Mutating a minibinder against a Vibrio beta-lactamase hydrolase-like protein

A proline at the start of a helix marked the binding site on the target, a beta-lactamase hydrolase-like protein from Vibrio. Near its ring lay a polar loop and another helix bearing leucines and an isoleucine among charged and polar side chains. All structures and outcomes here came from computed predictions of the interface, not from measurements.

Target sequence: MTIRIVPLTEALSVAGQIEPSDLTSIADSGFKTLICNRPDGEGEEQPLNKELAILAKQLGMTFIEQPVTSGAITKADIAQFADILHTAQTPILAFCRTGTRCSTLWVEASNDLGSRAARRDTATSLGFSIPS

Starting minibinder, 63 residues: GSSSGRLYRRGNYYYYDFYYRDKKGKRRYIKLKKKKKNYYKFQTLIILLERGNFEAYEELAKQ

Here is the predicted structure of the unmutated complex.
């Protein structure tokens, strides 16, 4: 497996950009939901989200698009991500370009300051540069 | 199952030759050719063929 999947919790993992060829192993690992936080058209060699969605559906996974722009994550984005985490079938894999947007959304989606601080420490220890 | 595929590259194109037996037991053949710039669509089409989802394959291939 060439894709690096980083567990944040028992229910949520994050990754950088996935490819169509990764989806079979992602499904075989037991993921039920994929969340895409990356808009189409950011990079030259970027799969179309609709093509990933087609494959995810064929493999029995729910595919959710919630694209966010790096450095422009809003309170509404955070609230939407929190709602998705609450309602989606687990385990969940969220992906963007590097996993950083996904991890930032997860940190910010916490219910209180103590939980947010703990999530920030976890994400930072795993190599993600979470904005203050 | 009863299918096989061969992937190869010539120049600026990817090729995939796919043999399978349909539900009536007849041997079928699909040849896929895509430019290198369409690499991810090519991967998607191959996966659909290998999983036997020919309806989704045909729908995506027409786009």

In the starting model, the binder's first helix supplied most of the interface. Its Tyr40 hydrogen-bonded to target Glu19 and lay against that residue, Pro20, Glu45, Gln46 and Pro47. Binder Gln43 and Ile47 also met target Pro20, while binder Thr44, Ile47 and Leu48 gathered around target Leu55. Binder Lys41, Leu48 and Arg51 touched target Glu51, Gln58 and Leu59, respectively, and binder Asn53 and Gln63 hydrogen-bonded to target Gln58 and Lys50. Each trial mutated the best design so far, called the current lead.

In trial 1, the binder with p.Tyr40Met, p.Asn53Asp and p.Leu60Phe was a weaker predicted hit than the starting design, which remained the current lead. The variant could not be placed reliably on the target, so its contacts were unknown. Methionine lacked the ring and hydroxyl that binder Tyr40 had presented around target Glu19, aspartate put a charge on the partner of target Gln58, and phenylalanine enlarged a residue that had only grazed target Ile54. Any of these might have contributed.

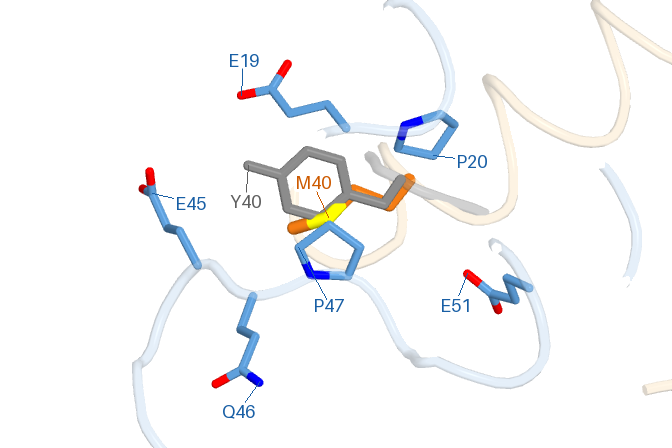
Binder p.Tyr40Met, overlaid on the earlier pose, with the old side chain gray, the new one orange, and target Glu19, Pro20, Glu45, Gln46, Pro47 and Glu51 blue. Dashes in these pictures mark polar contacts in a single prediction; the text counts only contacts that most of the models share.

Carrying p.Tyr8Arg in trial 2, the binder was predicted to bind like the current lead. Position 8 lay in the binder's first strand, where neither tyrosine nor arginine kept up any contact with the target. The mutation was not retained.

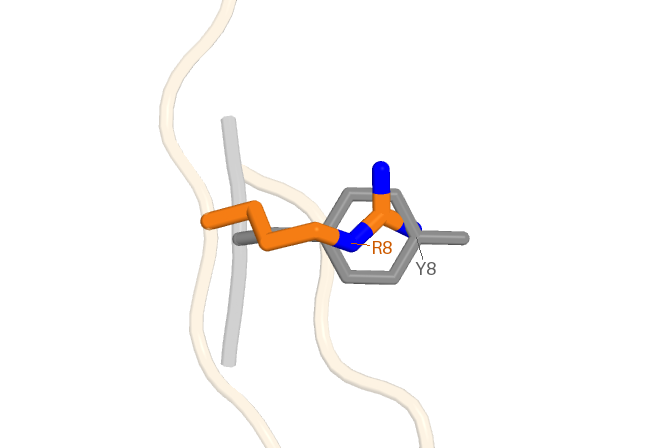
Binder p.Tyr8Arg, with no target residue near enough to draw.

Under p.Phe42Leu and p.Thr44Ile in trial 3, predicted affinity for the target went up, and the variant became the current lead. Binder Thr44 had touched only target Leu55, whereas Ile44 also reached Pro20 and Glu51. Exchanging a hydroxyl for more hydrocarbon plausibly suited the space between a proline and a leucine. Binder position 42 stayed off the target, although its share in the gain could not be separated. Elsewhere, binder Ala56 came against target Gln58, binder Leu48 left target Leu55, and binder Gln63 lost its hydrogen bond to target Lys50.

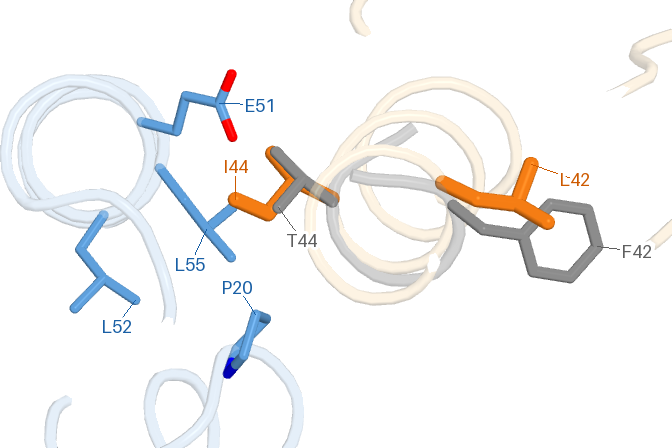
Binder p.Thr44Ile and p.Phe42Leu with target Pro20, Glu51, Leu52 and Leu55.

In trial 4, the binder with p.Asn53Ser was a stronger predicted hit than the current lead and replaced it. In the loop after the binder's first helix, Asn53 had both rested against target Gln58 and hydrogen-bonded to it. Serine kept only the hydrogen bond in this model. Because the mutation came alone, the gain belonged to it, perhaps because a short hydroxyl-bearing side chain met the glutamine with less crowding.

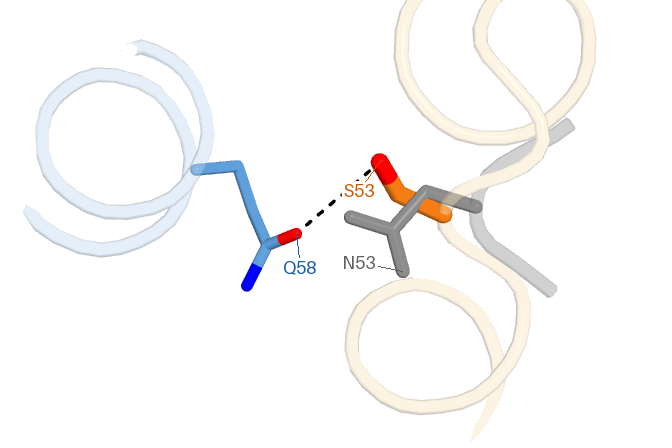
Binder p.Asn53Ser with target Gln58.

Carrying p.Tyr40Leu, p.Ile44Met and p.Leu48Arg in trial 5, the binder was predicted to bind far worse than the current lead, and the mutations were dropped. No dependable model of the complex emerged. Leucine could not reproduce the tyrosine side chain's hydrogen bonding near target Glu19, flexible methionine replaced the branched residue between target Pro20 and Leu55, and arginine brought charge to a hydrophobic position beside target Gln58. Each was a plausible cost along the binder's first helix.

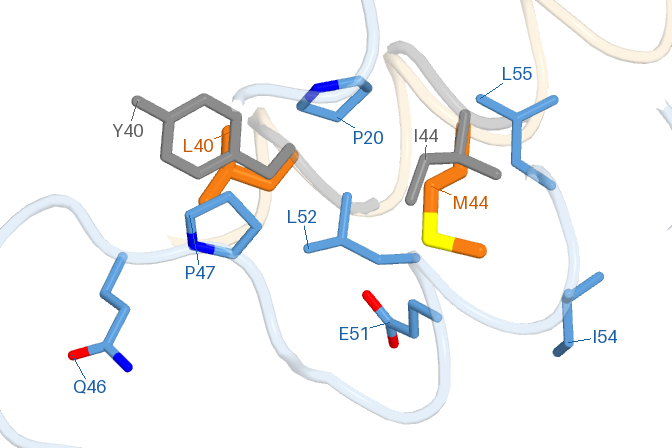
Binder p.Tyr40Leu and p.Ile44Met, overlaid on the earlier pose, with target residues including Pro20, Pro47, Glu51 and Leu55.

Under p.Gln43Met, p.Ile47Leu and p.Gln63Phe in trial 6, computed affinity went down sharply, and the current lead stood. Binder Gln43 had leaned on target Pro20, binder Ile47 had spanned target Pro20 and Leu55, and the binder's terminal Gln63 had brushed target Ile54. The variant's placement was uncertain. Leucine's different branching may have fitted poorly, or the two new hydrophobic side chains may have been ill suited to positions previously held by polar ones.

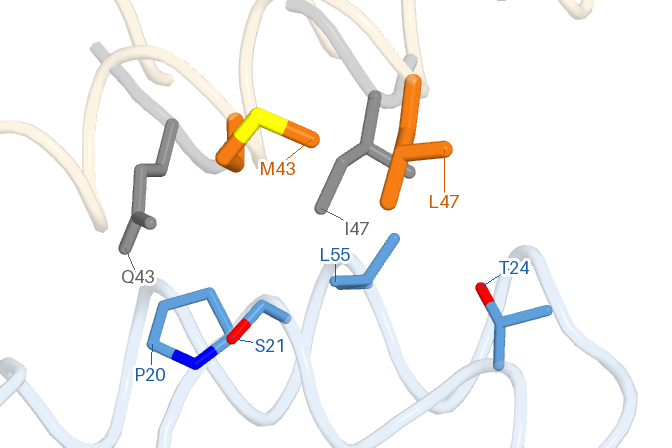
Binder p.Ile47Leu and p.Gln43Met with target Pro20, Ser21, Thr24 and Leu55.

In trial 7, the binder with p.Tyr8Arg, p.Ala61Met and p.Lys62Ser was a stronger predicted hit, and all three mutations entered the current lead. None of these positions held a lasting target contact before or after, but binder Glu59 now lay against target Ile54. Since p.Tyr8Arg alone had made little difference in an earlier design, the other two mutations may have adjusted the second helix, which they shared with Glu59. The trial did not isolate that effect.

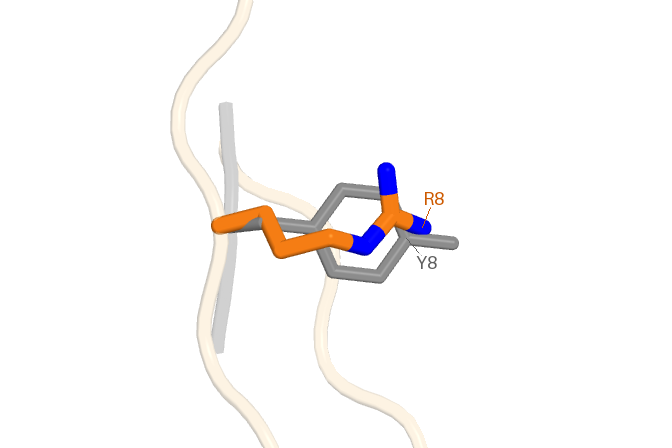
Binder p.Tyr8Arg, with no target residue within drawing range.

Carrying p.Leu48Phe, p.Arg51Glu and p.Leu60Ile in trial 8, the binder was expected to bind far worse than the current lead and was set aside. Binder Leu48 had touched target Gln58, binder Arg51 had met target Leu59, and binder Leu60 had by now settled against target Glu51 and Ile54. The new contacts could not be established. A bulky ring, a shorter side chain of opposite charge, or altered branching could each have disturbed the fit along this target helix.

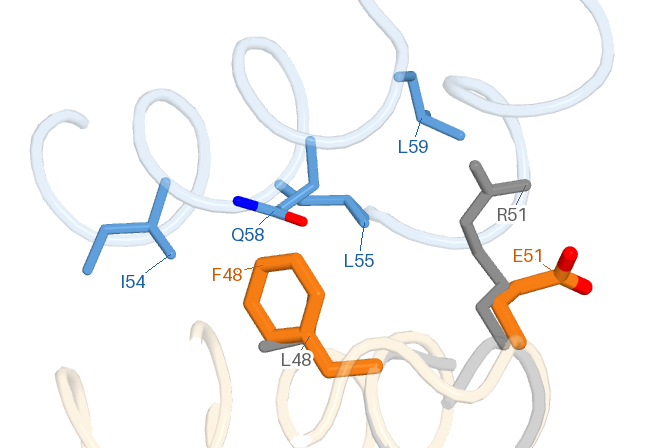
Binder p.Leu48Phe and p.Arg51Glu, overlaid on the earlier pose, with target Ile54, Leu55, Gln58 and Leu59.

Under p.Lys41Arg and p.Glu59Asp in trial 9, modelled affinity went down, and neither mutation was kept. Binder Arg41 preserved the lysine's contact with target Glu51 and added a salt bridge to it. However, binder Asp59, one methylene shorter than glutamate, no longer reached target Ile54, and binder Leu60 lost that contact too. The lost packing may have outweighed the new charge pair, since salt bridges exposed to water often contribute little.

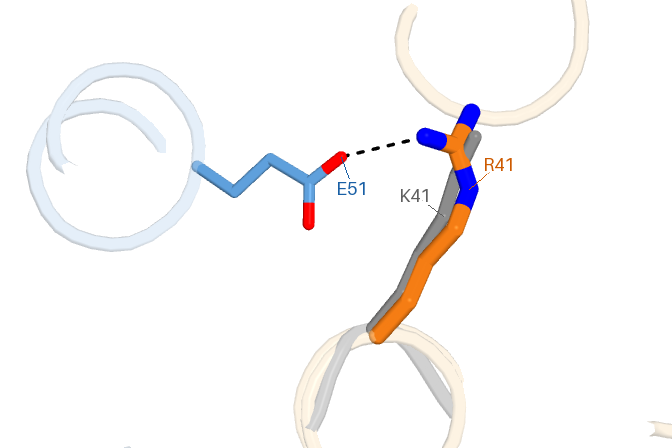
Binder p.Lys41Arg with target Glu51.

In trial 10, the binder with p.Gly5Ser and p.Glu50Lys was predicted to be a comparable hit to the current lead, which was retained. Binder position 5, in the first strand, and position 50, in the first helix, engaged the target in neither version. That probably explained why even a charge reversal passed with little effect.

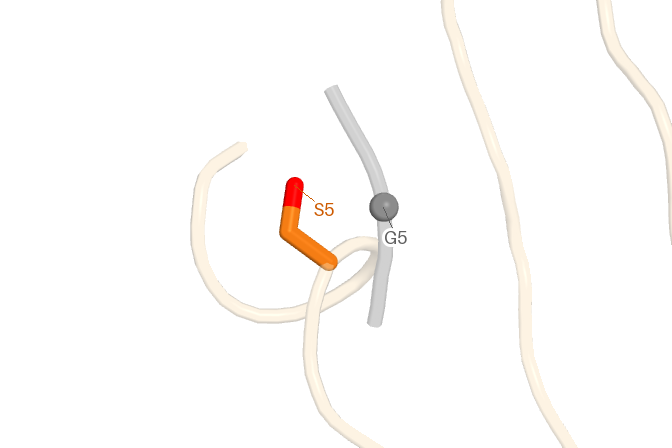
Binder p.Gly5Ser, with no target residue close enough to show.

Carrying p.Lys41Met, p.Gln43Arg and p.Arg51Asp in trial 11, the binder was predicted to bind far worse than the current lead and was discarded. It adopted no trustworthy orientation on the target. Methionine removed a positive charge beside target Glu51, arginine placed a long charged group where glutamine had met target Pro20, and aspartate offered little hydrocarbon to target Leu59. Both trials that made binder position 51 acidic fared badly, although each included other mutations.

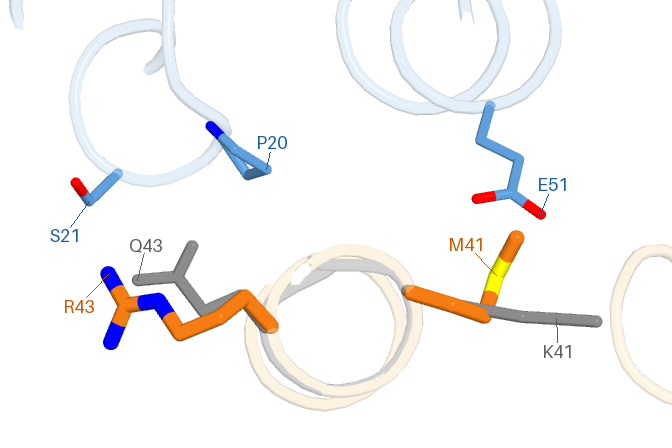
Binder p.Gln43Arg and p.Lys41Met, overlaid on the earlier pose, with target Pro20, Ser21 and Glu51.

Under p.Gln43Ser in trial 12, predicted affinity went down, so the current lead kept its glutamine. Binder Gln43 had rested against target Pro20, whereas serine only skimmed the ring. Both side chains were polar and uncharged, so this single mutation suggested that reach mattered here, with glutamine's extra length covering more of the proline.

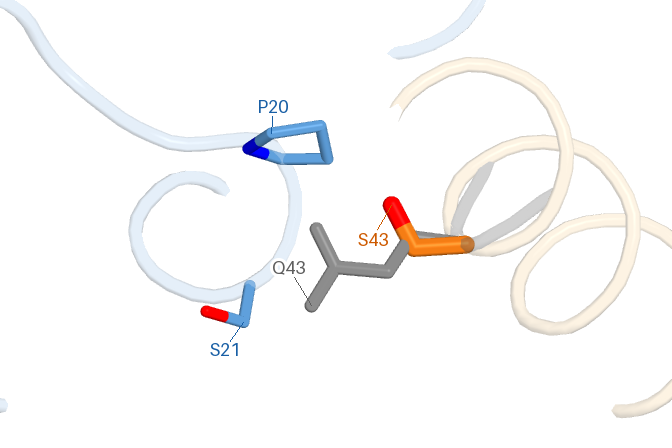
Binder p.Gln43Ser with target Pro20 and Ser21.

In trial 13, the binder with p.Lys41Arg, p.Leu48Tyr and p.Leu60Pro was a much weaker predicted hit than the current lead and went no further. The complex was too uncertain to assign contacts. Proline, lacking a backbone amide hydrogen, could have distorted the binder's second helix where Leu60 had met target Glu51 and Ile54. Tyrosine might have crowded target Gln58. Arginine at binder position 41 had paired with target Glu51 in trial 9, but its own effect remained unresolved.

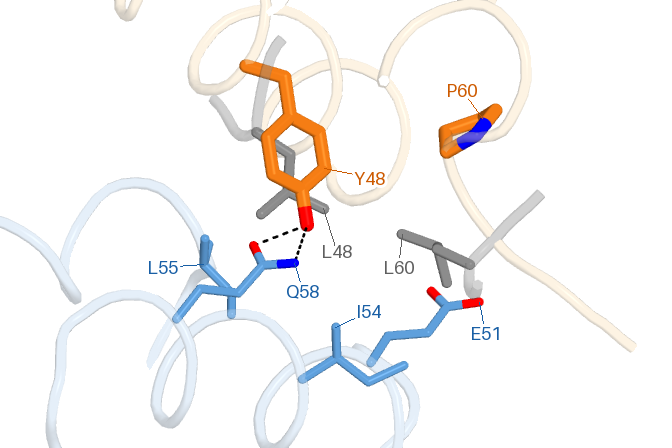
Binder p.Leu48Tyr and p.Leu60Pro with target Glu51, Ile54, Leu55 and Gln58.

Carrying p.Tyr19Glu in trial 14, the binder was expected to bind like the current lead, and the mutation was not adopted. Position 19 in the binder's second strand made no persistent target contact as either an aromatic or an acidic residue, consistent with the similar outcome.

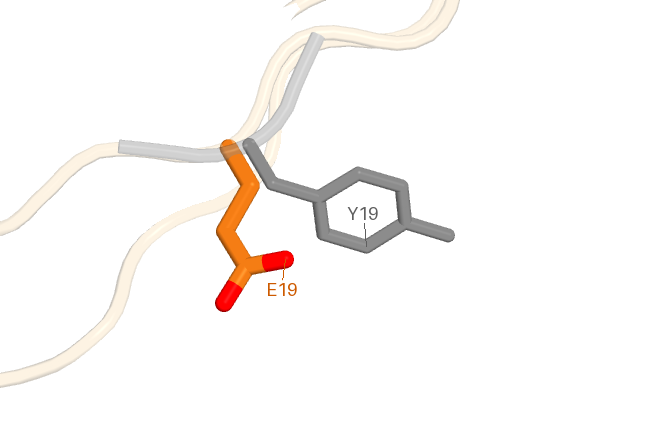
Binder p.Tyr19Glu, with no target residue near enough to appear.

Under p.Gln43Tyr and p.Gln63Asp in trial 15, computed affinity fell steeply, leaving the current lead unchanged. Binder Gln43 and Gln63 had touched target Pro20 and Lys50, respectively, and their replacements could not be located with confidence. Tyrosine may have been too bulky and rigid beside the proline. Aspartate might in principle have attracted the lysine, but it also had less reach than glutamine.

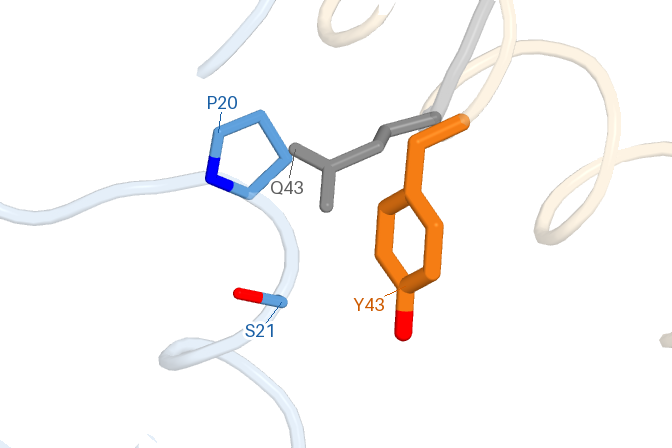
Binder p.Gln43Tyr with target Pro20 and Ser21.

In trial 16, the binder with p.Lys41Ala, p.Ala56Leu and p.Glu59Leu was a far weaker predicted hit than the current lead and was not kept. Its binding arrangement was unresolved. Alanine removed the long, positive side chain beside target Glu51, while leucine may have overfilled the space where binder Ala56 had met target Gln58. Leucine at binder position 59 seemed chemically compatible with target Ile54, but any benefit was hidden in this combination.

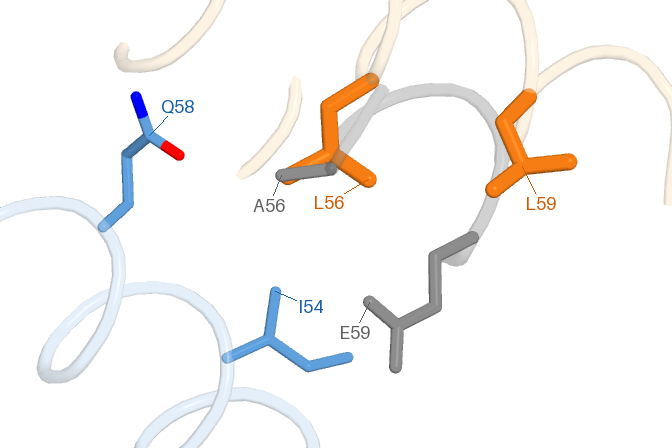
Binder p.Ala56Leu and p.Glu59Leu with target Ile54 and Gln58.

Carrying p.Asn12Asp, p.Lys34Leu and p.Leu45Ile in trial 17, the binder was predicted to bind better than the current lead and took its place. The mutations lay in a loop, the third strand and the first helix, respectively. None of the old or new side chains touched the target consistently, so the contacts did not explain the gain.

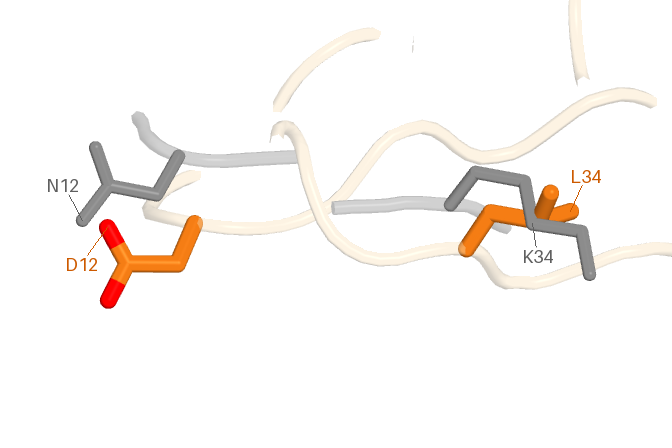
Binder p.Asn12Asp and p.Lys34Leu, with no target residue close enough to draw.

The design from trial 17 was the best overall and was predicted to bind far better than the start, with a confidently modelled interface. It carried p.Tyr8Arg, p.Asn12Asp, p.Lys34Leu, p.Phe42Leu, p.Thr44Ile, p.Leu45Ile, p.Asn53Ser, p.Ala61Met and p.Lys62Ser.

Final sequence: GSSSGRLRRRGDYYYYDFYYRDKKGKRRYIKLKLKKKNYYKLQIIIILLERGSFEAYEELMSQ

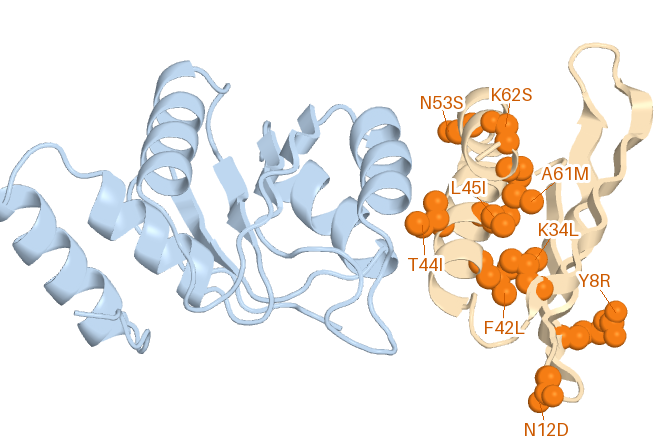
The whole final complex, with the target pale blue, the binder pale orange, and side chains that differ from the start as orange spheres.

Taken together, the predictions favored a binder helix that covered target Pro20 and Leu55 with branched hydrophobic side chains, here Ile44, Ile47 and Leu48. Beside them, binder Tyr40 lay across target Pro20 and the Glu45 to Pro47 loop while hydrogen-bonding to target Glu19. Single mutations gave the clearest preferences: glutamine over serine at binder position 43, against target Pro20, and serine over asparagine at binder position 53, bonded to target Gln58. Around this center, the favored design used side chains with enough length to reach the target helix, pairing binder Lys41 with target Glu51, binder Arg51 with target Leu59, binder Glu59 and Leu60 with target Ile54, and binder Gln63 with target Lys50.

The predictions argued against shortening binder Gln43 to serine. Less directly, because the mutations came in groups, they also disfavored replacing the binder's Tyr40 with an aliphatic residue, putting methionine, arginine or tyrosine at 43, enlarging 48 or 56, making 51 acidic, shortening 59 or replacing Leu60. Neither an added salt bridge nor extra hydrophobic bulk was enough to ensure a better predicted binder.